# Swaps in an antibody Fv against a PAS domain protein

The surface covered by this antibody belonged to a PAS domain-containing protein from Alphaproteobacteria. It combined exposed hydrophobic side chains on helices and loops, positively charged side chains on strands, and a loop in which a leucine, a glutamate and a lysine lay close together. All structures and outcomes here were computed, so the verdicts describe predicted interface quality and rest on no experiment.

Target sequence: MSRRYHQSAAMEQVMHQIVKSFHDYWTSLKGEGDVPLFLDFNIAEVPTEAVPYLSLIQVEENPRRFKYRLAGTSIAAAYSEDISGKYLDELDMGGNQKRYLEDFNRVVDSRTTNNRQESYTLEDGTRYSFEGWLFPFVGLEGKVSRIVILAVDSYNRPTSAVPCFLSSLSK

Starting antibody: VH: QITLKESGPTLVKPTQTLTLTCTVSGFSLTDRNVHWIRQPPGKALEWLGVITLIDIKYYNAAFMSRLTITKDNSKNQVVLTMNNMDPVDTATYYCARDREGGNYFEYWGQGTLVTVSS VL: DIQMTQSPSSLSASVGDRVTITCKASQDILNELAWYQQKPGKAPKLLIYDASTLQTGVPDRFSGSGYGTDFTFTISSLQPEDIATYFCQQTIRLPLTFGQGTKLEIK

Computed backbone of the complex, before any changes:
């Protein structure tokens, strides 16, 4: 195994630790219920290592739409602009829009988390890894009204907005 | 047309119980949450509590010991009961409807001024 | 409880002026902020939600911005009908809390 392979494995462990820390936070908020209230979410209580990788989605109904509410520098970097206030169906997702709509819909309908883990070996032998999670939260009405996106990759860059830029790497 | 209207007494003596009724029209209480909010003269709005479309209640902890919110979906009424009124409770009382997916108020009643004095 | 502090408490300006009101939250509230207009003897009217989104039917001379703890409300060209008190509200946590208001008058 090459030195490059060892770096990739170490970076994947860092990614796992970040995901685990936020997943533990989310689990602590739900307690005995199935989905935590968004009103209990407190950015100051979020594990510091996870904060750069978070995005926030608002779920709208009738019709069902997904709106970016928190689209910090990580999301802006991916699109070269601030996407706060924009809908998922308004973004150029490089062919991934249907996949993300399916994932978001699954989270709303099942009231459970969703995750995707992907790994590639690039032409130069570099290993690339990605781990994306969706965490549902409910509003006062008991419906999923917010989704927190946690997305990390092996380049240790915030990728929380839309992994469409990352999908071009897999082709 | 969506409306909310508060009704009840405008003068209450100290220690008495206040009961206000919010009558809604243009929407069902099974579809939206209704909140109670008050405004003491010349002061900031104070959120009192909410009753949700599925009958879950949340109260501001400052009022929780003497505050009850109930509703009757068939009568389109949300009822605020506040025990042991004091002159500091003098305020305009509003009922308001939030927007789906948000905790902000798109529709307000006209408000009713309740004065607590001997 | 999250304290909302507005500045200034009162403001005098001329028709056509740009008016700016600020609101500061005691904790990070993301973009979970609304702005209201209240005229004497009337209920508050929602102008802006999610910090920057204009409510339907509200003139585009009204705008909002901010994220985290520091928020700004702007009237780009003051009109005579804009005489009112303006309030911010955080929408992220119970109890919902409001700023103390900014009374806007025309010179």
């Amino acid at each position: 195994m090459s030195r490059r392979y060892h770096q990739s494995a170490a970076m994947e462990q860092v990614m796992h630790q970040i995901v685990k820390s936020f997943h533990d936070y989310w689990t602590s908020l739900k307690g005995e219920g199935d989905v935590p209230l968004f009103l209990d979410f407190n950015i100051a209580e979020v594990p510091t290592e996870a904060v750069p990788y978070l995005s926030l989605i608002q779920v709208e109904e009738n019709p069902r739409r997904f709106k970016y509410r928190l689209a910090g520098t990580s999301i802006a970097a991916a699109y070269s602009e601030d996407i706060s206030g924009k809908y998922l169906d308004e973004l150029d997702m490089g062919g991934n829009q249907k996949r993300y709509l399916e994932d978001f819909n699954r989270v709303v309908d099942s009231r459970t988390t969703n995750n995707r883990q992907e790994s590639y070996t690039l032409e130069d032998g570099t290993r690339y890894s990605f781990e994306g999670w969706l965490f549902p939260f409910v509003g006062l009405e008991g419906k999923v009204s917010r989704i927190v996106i946690l997305a990390v990759d092996s380049y240790n860059r915030p990728t929380s907005a839309v992994p469409c830029f990352l999908s071009s790497l897999s082709k | 047309q969506i409306t909310l209207k508060e009704s009840g007494p405008t003068l209450v003596k100290p220690t008495q119980t206040l009961t206000l009724t919010c009558t809604v029209s243009g929407f069902s209480l099974t579809d939206r949450n209704v909140h109670w909010i008050r405004q003491p003269p010349g002061k900031a709005l104070e959120w009192l509590g909410v009753i949700t479309l599925i009958d879950i209640k949340y109260y501001n902890a400052a009022f929780m010991s003497r505050l009850t919110i109930t509703k009757d979906n068939s009568k389109n009424q949300v009822v605020l009961t506040m025990n042991n009124m004091d002159p500091v409770d003098t305020a305009t009382y509003y009922c308001a409807r939030d927007r789906e997916g948000g905790n902000y108020f798109e529709y307000w009643g006209q408000g009713t001024l309740v004065t607590v004095s001997s | 409880d999250i304290q909302m502090t507005q500045s200034p408490s009162s403001l005098s300006a001329s028709v056509g002026d740009r008016v700016t009101i600020t609101c500061k939250a005691s904790q990070d509230i993301l973009n979970e902020l609304a702005w209201y207009q209240q005229k004497p003897g009337k209920a508050p009217k929602l102008l802006i939600y999610d910090a920057s989104t204009l409510q339907t039917g509200v003139p585009d001379r009204f705008s909002g911005s901010g994220y985290g703890t520091d928020f700004t409300f702007t009237i780009s060209s003051l009109q005579p009908e804009d005489i009112a008190t303006y309030f911010c509200q955080q929408t992220i946590r119970l109890p919902l809390t409001f700023g103390q208001g900014t009374k806007l008058e025309i010179k």

Residues are numbered sequentially along each chain, and antibody residues are marked heavy or light. Each mutant was made from and compared with the reference, meaning the best design up to that point.

At the start, heavy V50, T52 and Y58 gathered around target L140, while light E32 and D50 faced the basic patch of target K67, R69 and R146. Other light-chain residues covered the target from L39 to I43.

## Heavy H35->G / heavy N103->H / light I92->L

This mutant was predicted to be very harmful. In the reference, heavy H35 in CDR-H1 grazed target L140, heavy N103 in CDR-H3 grazed target L39 and L140, and light I92 in CDR-L3 just reached target F38 and L39. The mutant could not be placed reliably on the target. Reshaping the surface opposite these hydrophobic residues may have spoiled the fit, but this comparison could not divide the blame.

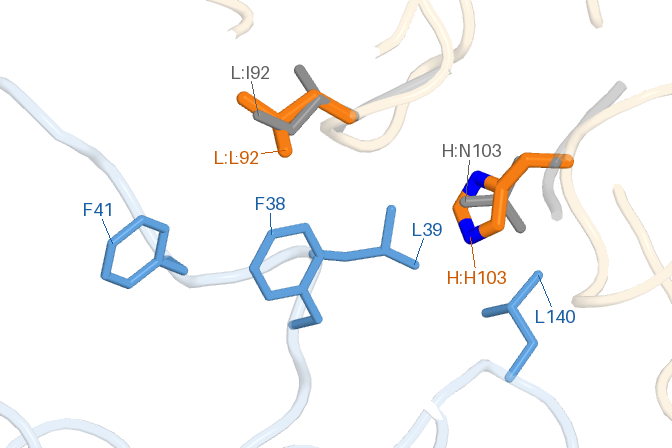
Heavy N103->H / light I92->L overlaid on the reference pose near target F38, L39, F41 and L140, with old side chains gray, new ones orange and target residues blue. In every panel, a dashed line is a polar contact in that particular model; the discussion ignores those that don't recur across predictions.

## Light D50->Q

The calculation strongly disfavored this swap. Light D50 in CDR-L2 had formed salt bridges with target K67 and R69. Glutamine removed the charge and lengthened the side chain by one carbon. Either change could have mattered, and no dependable model of the complex emerged to distinguish them.

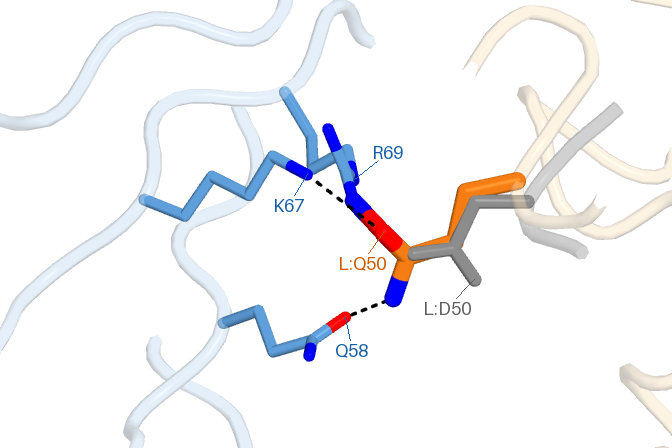
Light D50->Q with target Q58, K67 and R69.

## Heavy N33->R / light Q27->L / light R93->S

Together these swaps were predicted to be deleterious. Light R93 had hydrogen-bonded to the backbone of target F41 and rested against N42. Light Q27 had only brushed target N42, as heavy N33 had target L140 and E141. Serine may have been too short to replace the arginine's contacts, although the mutant's placement was uncertain and the other swaps could have contributed.

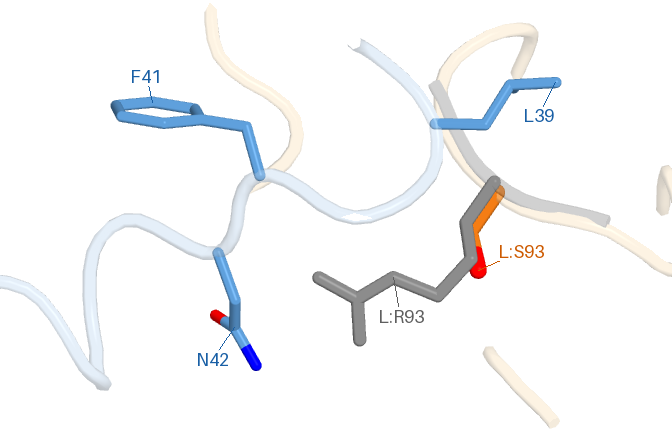
Light R93->S overlaid on the reference pose, with target L39, F41 and N42.

## Light N31->D

This swap was predicted to be highly beneficial, and the mutant became the reference. Light N31 in CDR-L1 had hydrogen-bonded to target R69, and aspartate turned that contact into a salt bridge. Because the two side chains have almost the same shape, the gain probably came from adding a complementary charge where the geometry already suited it.

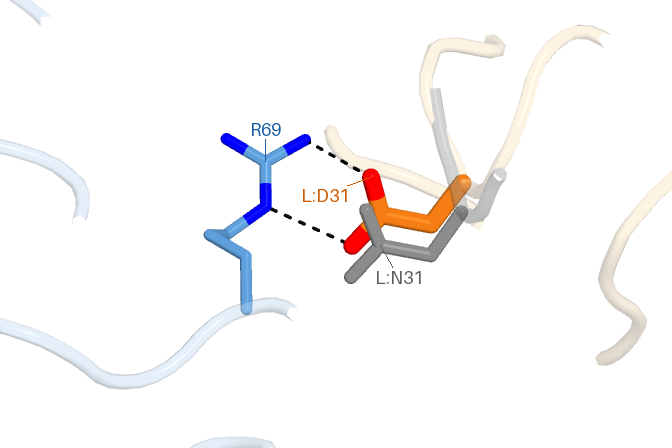
Light N31->D beside target R69.

## Heavy H35->G

On its own, this swap was strongly disfavored by the calculation. Heavy H35 made only glancing contact with target L140, yet without it no reliable complex was predicted. This position usually lies near the junction of the two variable domains, so glycine may have removed support beneath the binding loops. The same loss could have accounted for the first mutant's result.

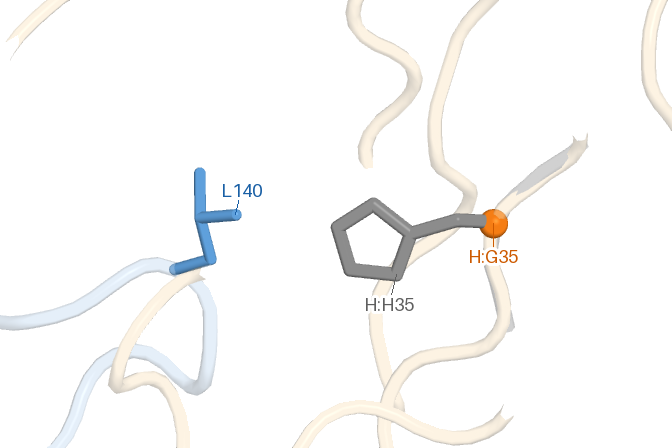
Heavy H35->G overlaid on the reference pose near target L140.

## Heavy V50->L / heavy L53->F / light L30->P

The combination was predicted to be severely deleterious. In CDR-H2, heavy V50 had lightly touched target L140 and heavy L53 had leaned on target E141, while light L30 lay against target I43. The larger heavy-chain residues might have crowded the target loop, or proline might have distorted CDR-L1. With no trustworthy model of the mutant complex, both explanations remained open.

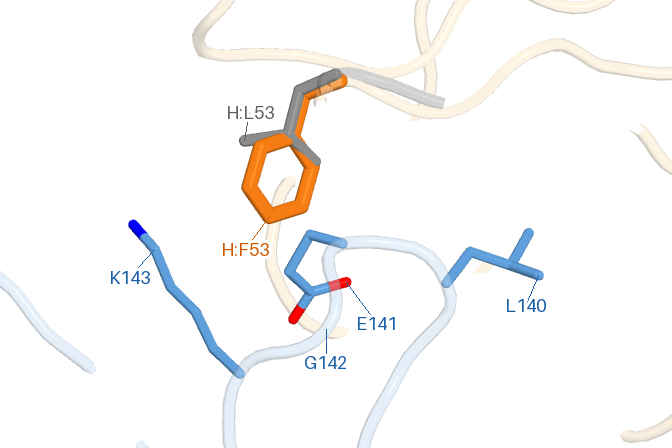
Heavy L53->F overlaid on the reference pose, with target L140, E141, G142 and K143.

## Heavy R32->Y / heavy E100->Y / heavy N103->D

The calculation disfavored this mutant. Heavy E100 had formed a salt bridge with target K143 while sitting near the like charge of target E141. Tyrosine exchanged both interactions for packing against target E61, E141 and K143. Heavy position 32 had no lasting contact in either form, and heavy D103 still only skimmed target L39 and L140. A charge beside those leucines may have been costly, since they could not replace the water around it, but no swap was isolated.

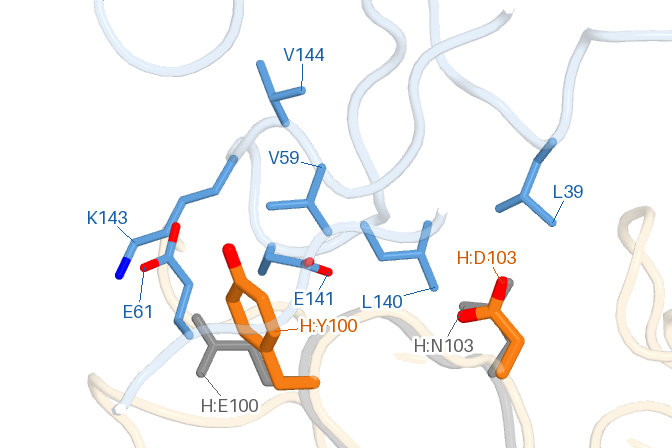
Heavy E100->Y / heavy N103->D, with target residues including L39, E61, L140, E141 and K143.

## Heavy G102->E

This swap was predicted to be neutral, and the reference stayed unchanged. Heavy G102 had made no steady contact, whereas glutamate hydrogen-bonded to target Q58 and formed a salt bridge with target R146. Light R93 also gained a hydrogen bond to the backbone of target L39. However, the backbone of heavy G101 lost its bond to target R146, which may have offset the gains.

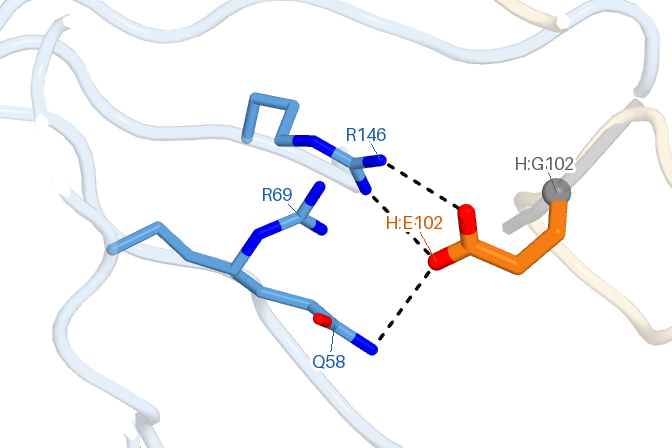
Heavy G102->E with target Q58, R69 and R146.

## Light D50->N

Asparagine here was predicted to be harmless, though it was not carried forward. The salt bridge to target R69 became a hydrogen bond, packing against that arginine persisted, and light L30 gained contact with target L70. Charge at light position 50 therefore seemed dispensable in this setting. The earlier glutamine may have been too long, but it was also tested before light D31 supplied another acid for target R69.

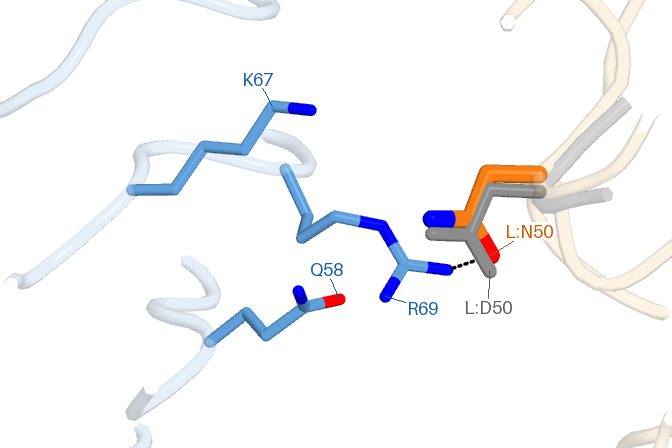
Light D50->N with target Q58, K67 and R69.

## Heavy D98->E

This swap was predicted to be harmful. Heavy D98 in CDR-H3 had only just reached target L140. The longer glutamate brought its negative charge close to target E141, and heavy E100 lost its salt bridge with target K143. These costs apparently outweighed a new hydrogen bond from light R93 to the backbone of target L39.

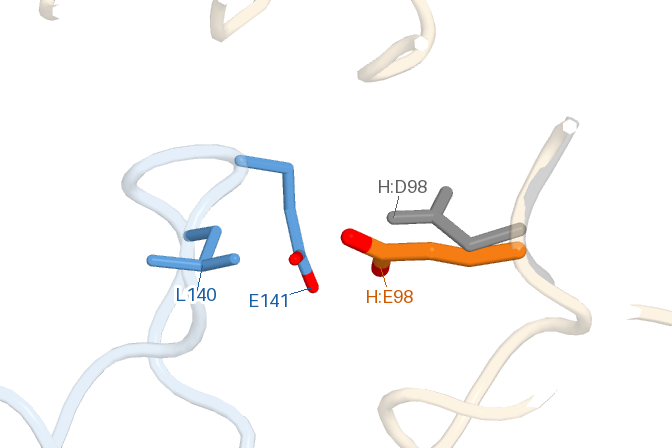
Heavy D98->E near target L140 and E141.

## Heavy I54->E

The calculation favored this swap, and it joined light D31 in the reference. Neither isoleucine nor glutamate at this CDR-H2 position touched the target consistently, so the contacts did not explain the gain. A polar residue may simply have suited an exposed loop position better.

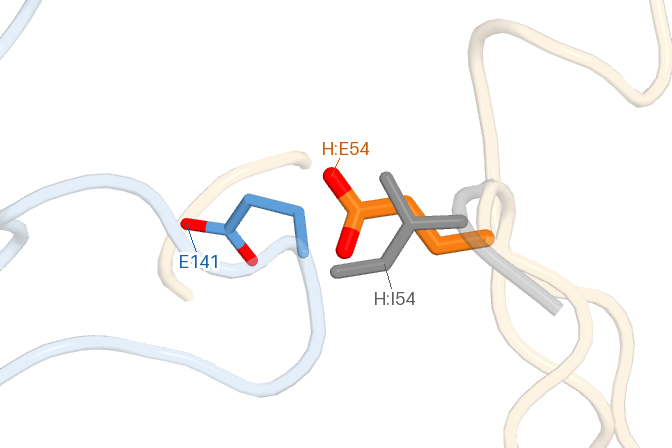
Heavy I54->E with target E141.

## Heavy D98->N / light T53->Q / light R93->Y

This mutant was predicted to be deleterious. Heavy N98 and N33 both gained hydrogen bonds to target E141, and light I92 settled against target F38. Light position 53 stayed in marginal contact with target K67. Light Y93 kept the bond to the backbone of target F41 but rested on target L39 instead of N42. These plausible contacts left the decline unexplained, although both mutants that replaced light R93 had now fared worse.

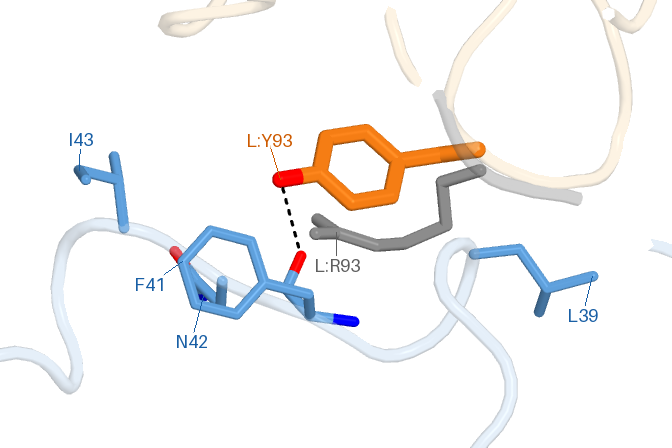
Light R93->Y with target L39, F41, N42 and I43.

## Heavy Y104->F

The swap was predicted to be neutral and was not retained. Neither ring made sustained contact with the target, which suggested that the tyrosine hydroxyl contributed little to the interface.

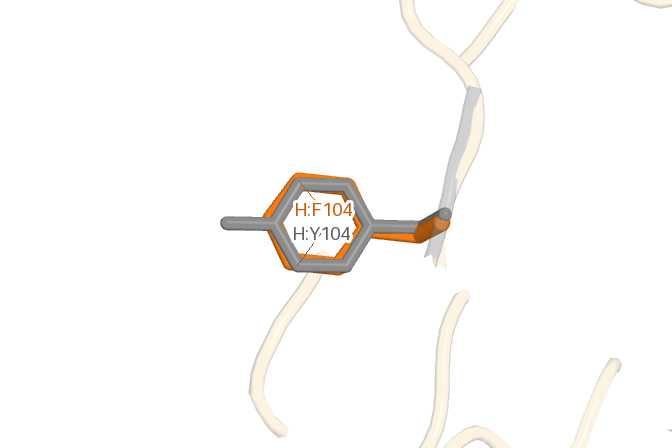
Heavy Y104->F, with no target residue near enough to be drawn.

## Heavy E100->Y / heavy G102->E / heavy N103->T

These swaps were predicted to be helpful, and all three entered the reference. Heavy Y100 lay against target E141, giving up the salt bridge to K143, and heavy E102 again engaged target Q58 and R146. Heavy T103 packed against target L39 and L140, which asparagine had only grazed. Elsewhere, heavy N33 gained a hydrogen bond to target E141, heavy D98 came near that same acid, and heavy G101 lost its backbone bond to target R146.

Threonine's methyl group offered a plausible match for the leucines. Heavy E102 alone had been neutral, and heavy Y100 had appeared in a disfavored mutant, but both results came from an earlier reference. The credit therefore belonged to the combination.

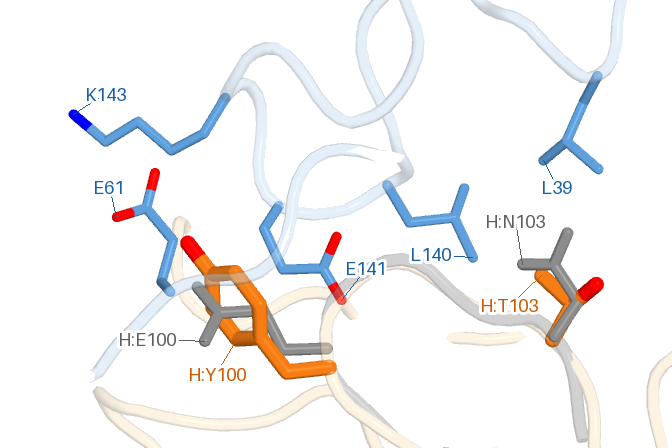
Heavy E100->Y / heavy N103->T with target L39, E61, L140, E141 and K143.

## Heavy L53->V

This swap was predicted to be harmless, and the reference kept its leucine. Valine still rested against target E141, while heavy Y100 picked up contact with target E61. A smaller aliphatic side chain seemed sufficient at this position.

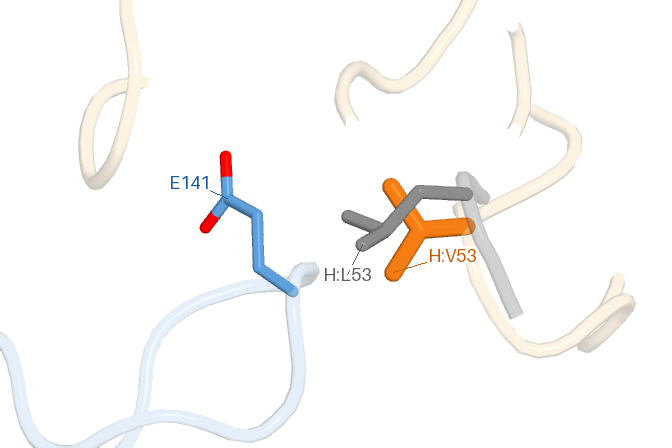
Heavy L53->V beside target E141.

## Heavy T103->V

The calculation neither favored nor disfavored valine, so threonine stayed. Both residues packed against target L39 and L140. Valine has nearly the shape of threonine, with a methyl group in place of the hydroxyl, so the compact branched shape probably mattered more than the ability to hydrogen-bond.

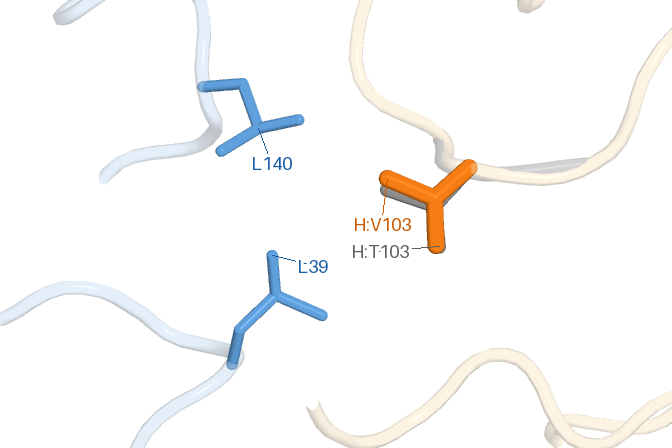
Heavy T103->V with target L39 and L140.

## Heavy T103->G

Glycine was predicted to be very harmful. It removed the side chain that had met target L39 and L140, and the antibody could no longer be positioned with confidence. Lost packing, a more flexible CDR-H3, or both could have been responsible.

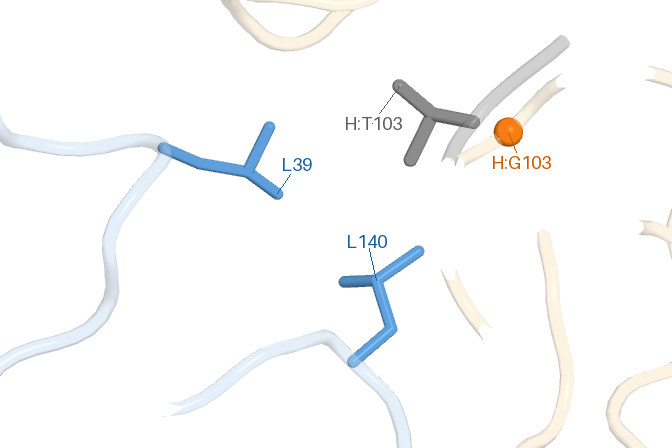
Heavy T103->G with target L39 and L140.

## The final reference and what the target wanted

The best design carried light N31->D / heavy I54->E / heavy E100->Y / heavy G102->E / heavy N103->T. The calculation strongly favored it over the start and modelled its interface with confidence.

Final antibody: VH: QITLKESGPTLVKPTQTLTLTCTVSGFSLTDRNVHWIRQPPGKALEWLGVITLEDIKYYNAAFMSRLTITKDNSKNQVVLTMNNMDPVDTATYYCARDRYGETYFEYWGQGTLVTVSS VL: DIQMTQSPSSLSASVGDRVTITCKASQDILDELAWYQQKPGKAPKLLIYDASTLQTGVPDRFSGSGYGTDFTFTISSLQPEDIATYFCQQTIRLPLTFGQGTKLEIK

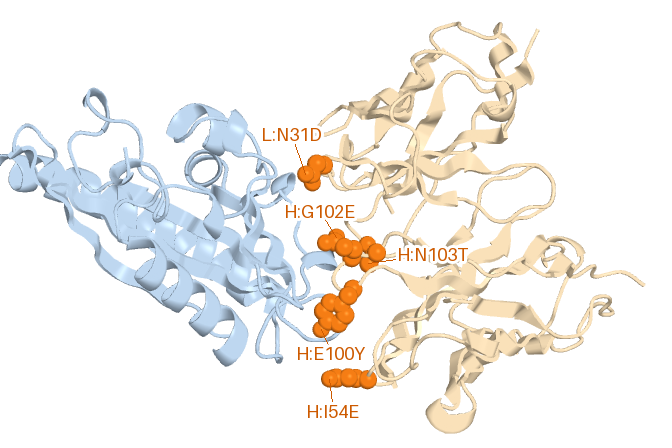
The whole final complex, with the target pale blue, the antibody pale orange and side chains that differ from the start as orange spheres.

The predictions favored acidic residues opposite target R69 and R146, supplied by light D31, E32 and D50 and heavy E102. Light D31 gave the clearest single gain. With it present, light position 50 also accepted asparagine.

Around target L37, L39 and L140, the favored design offered uncharged packing surfaces from heavy V50, T52, Y58 and T103 and light L94. Heavy position 103 did best with a small branched residue, either threonine or valine. Target E141 was met by heavy N33, Y100, the G101 backbone, and leucine or valine at heavy position 53. Light R93 held target F41 and N42, light D28 and L30 covered target I43, and light Y67 lay on target L70. Glutamate was preferred to isoleucine at heavy position 54 despite making no steady contact.

The predictions argued against glycine at heavy positions 35 and 103, glutamine at light position 50 in the starting design, and a longer acid at heavy position 98, near target E141. Replacing light R93, enlarging heavy V50 and L53, and placing proline at light position 30 or aspartate or histidine at heavy position 103 were less certain liabilities, because each was seen only alongside other swaps.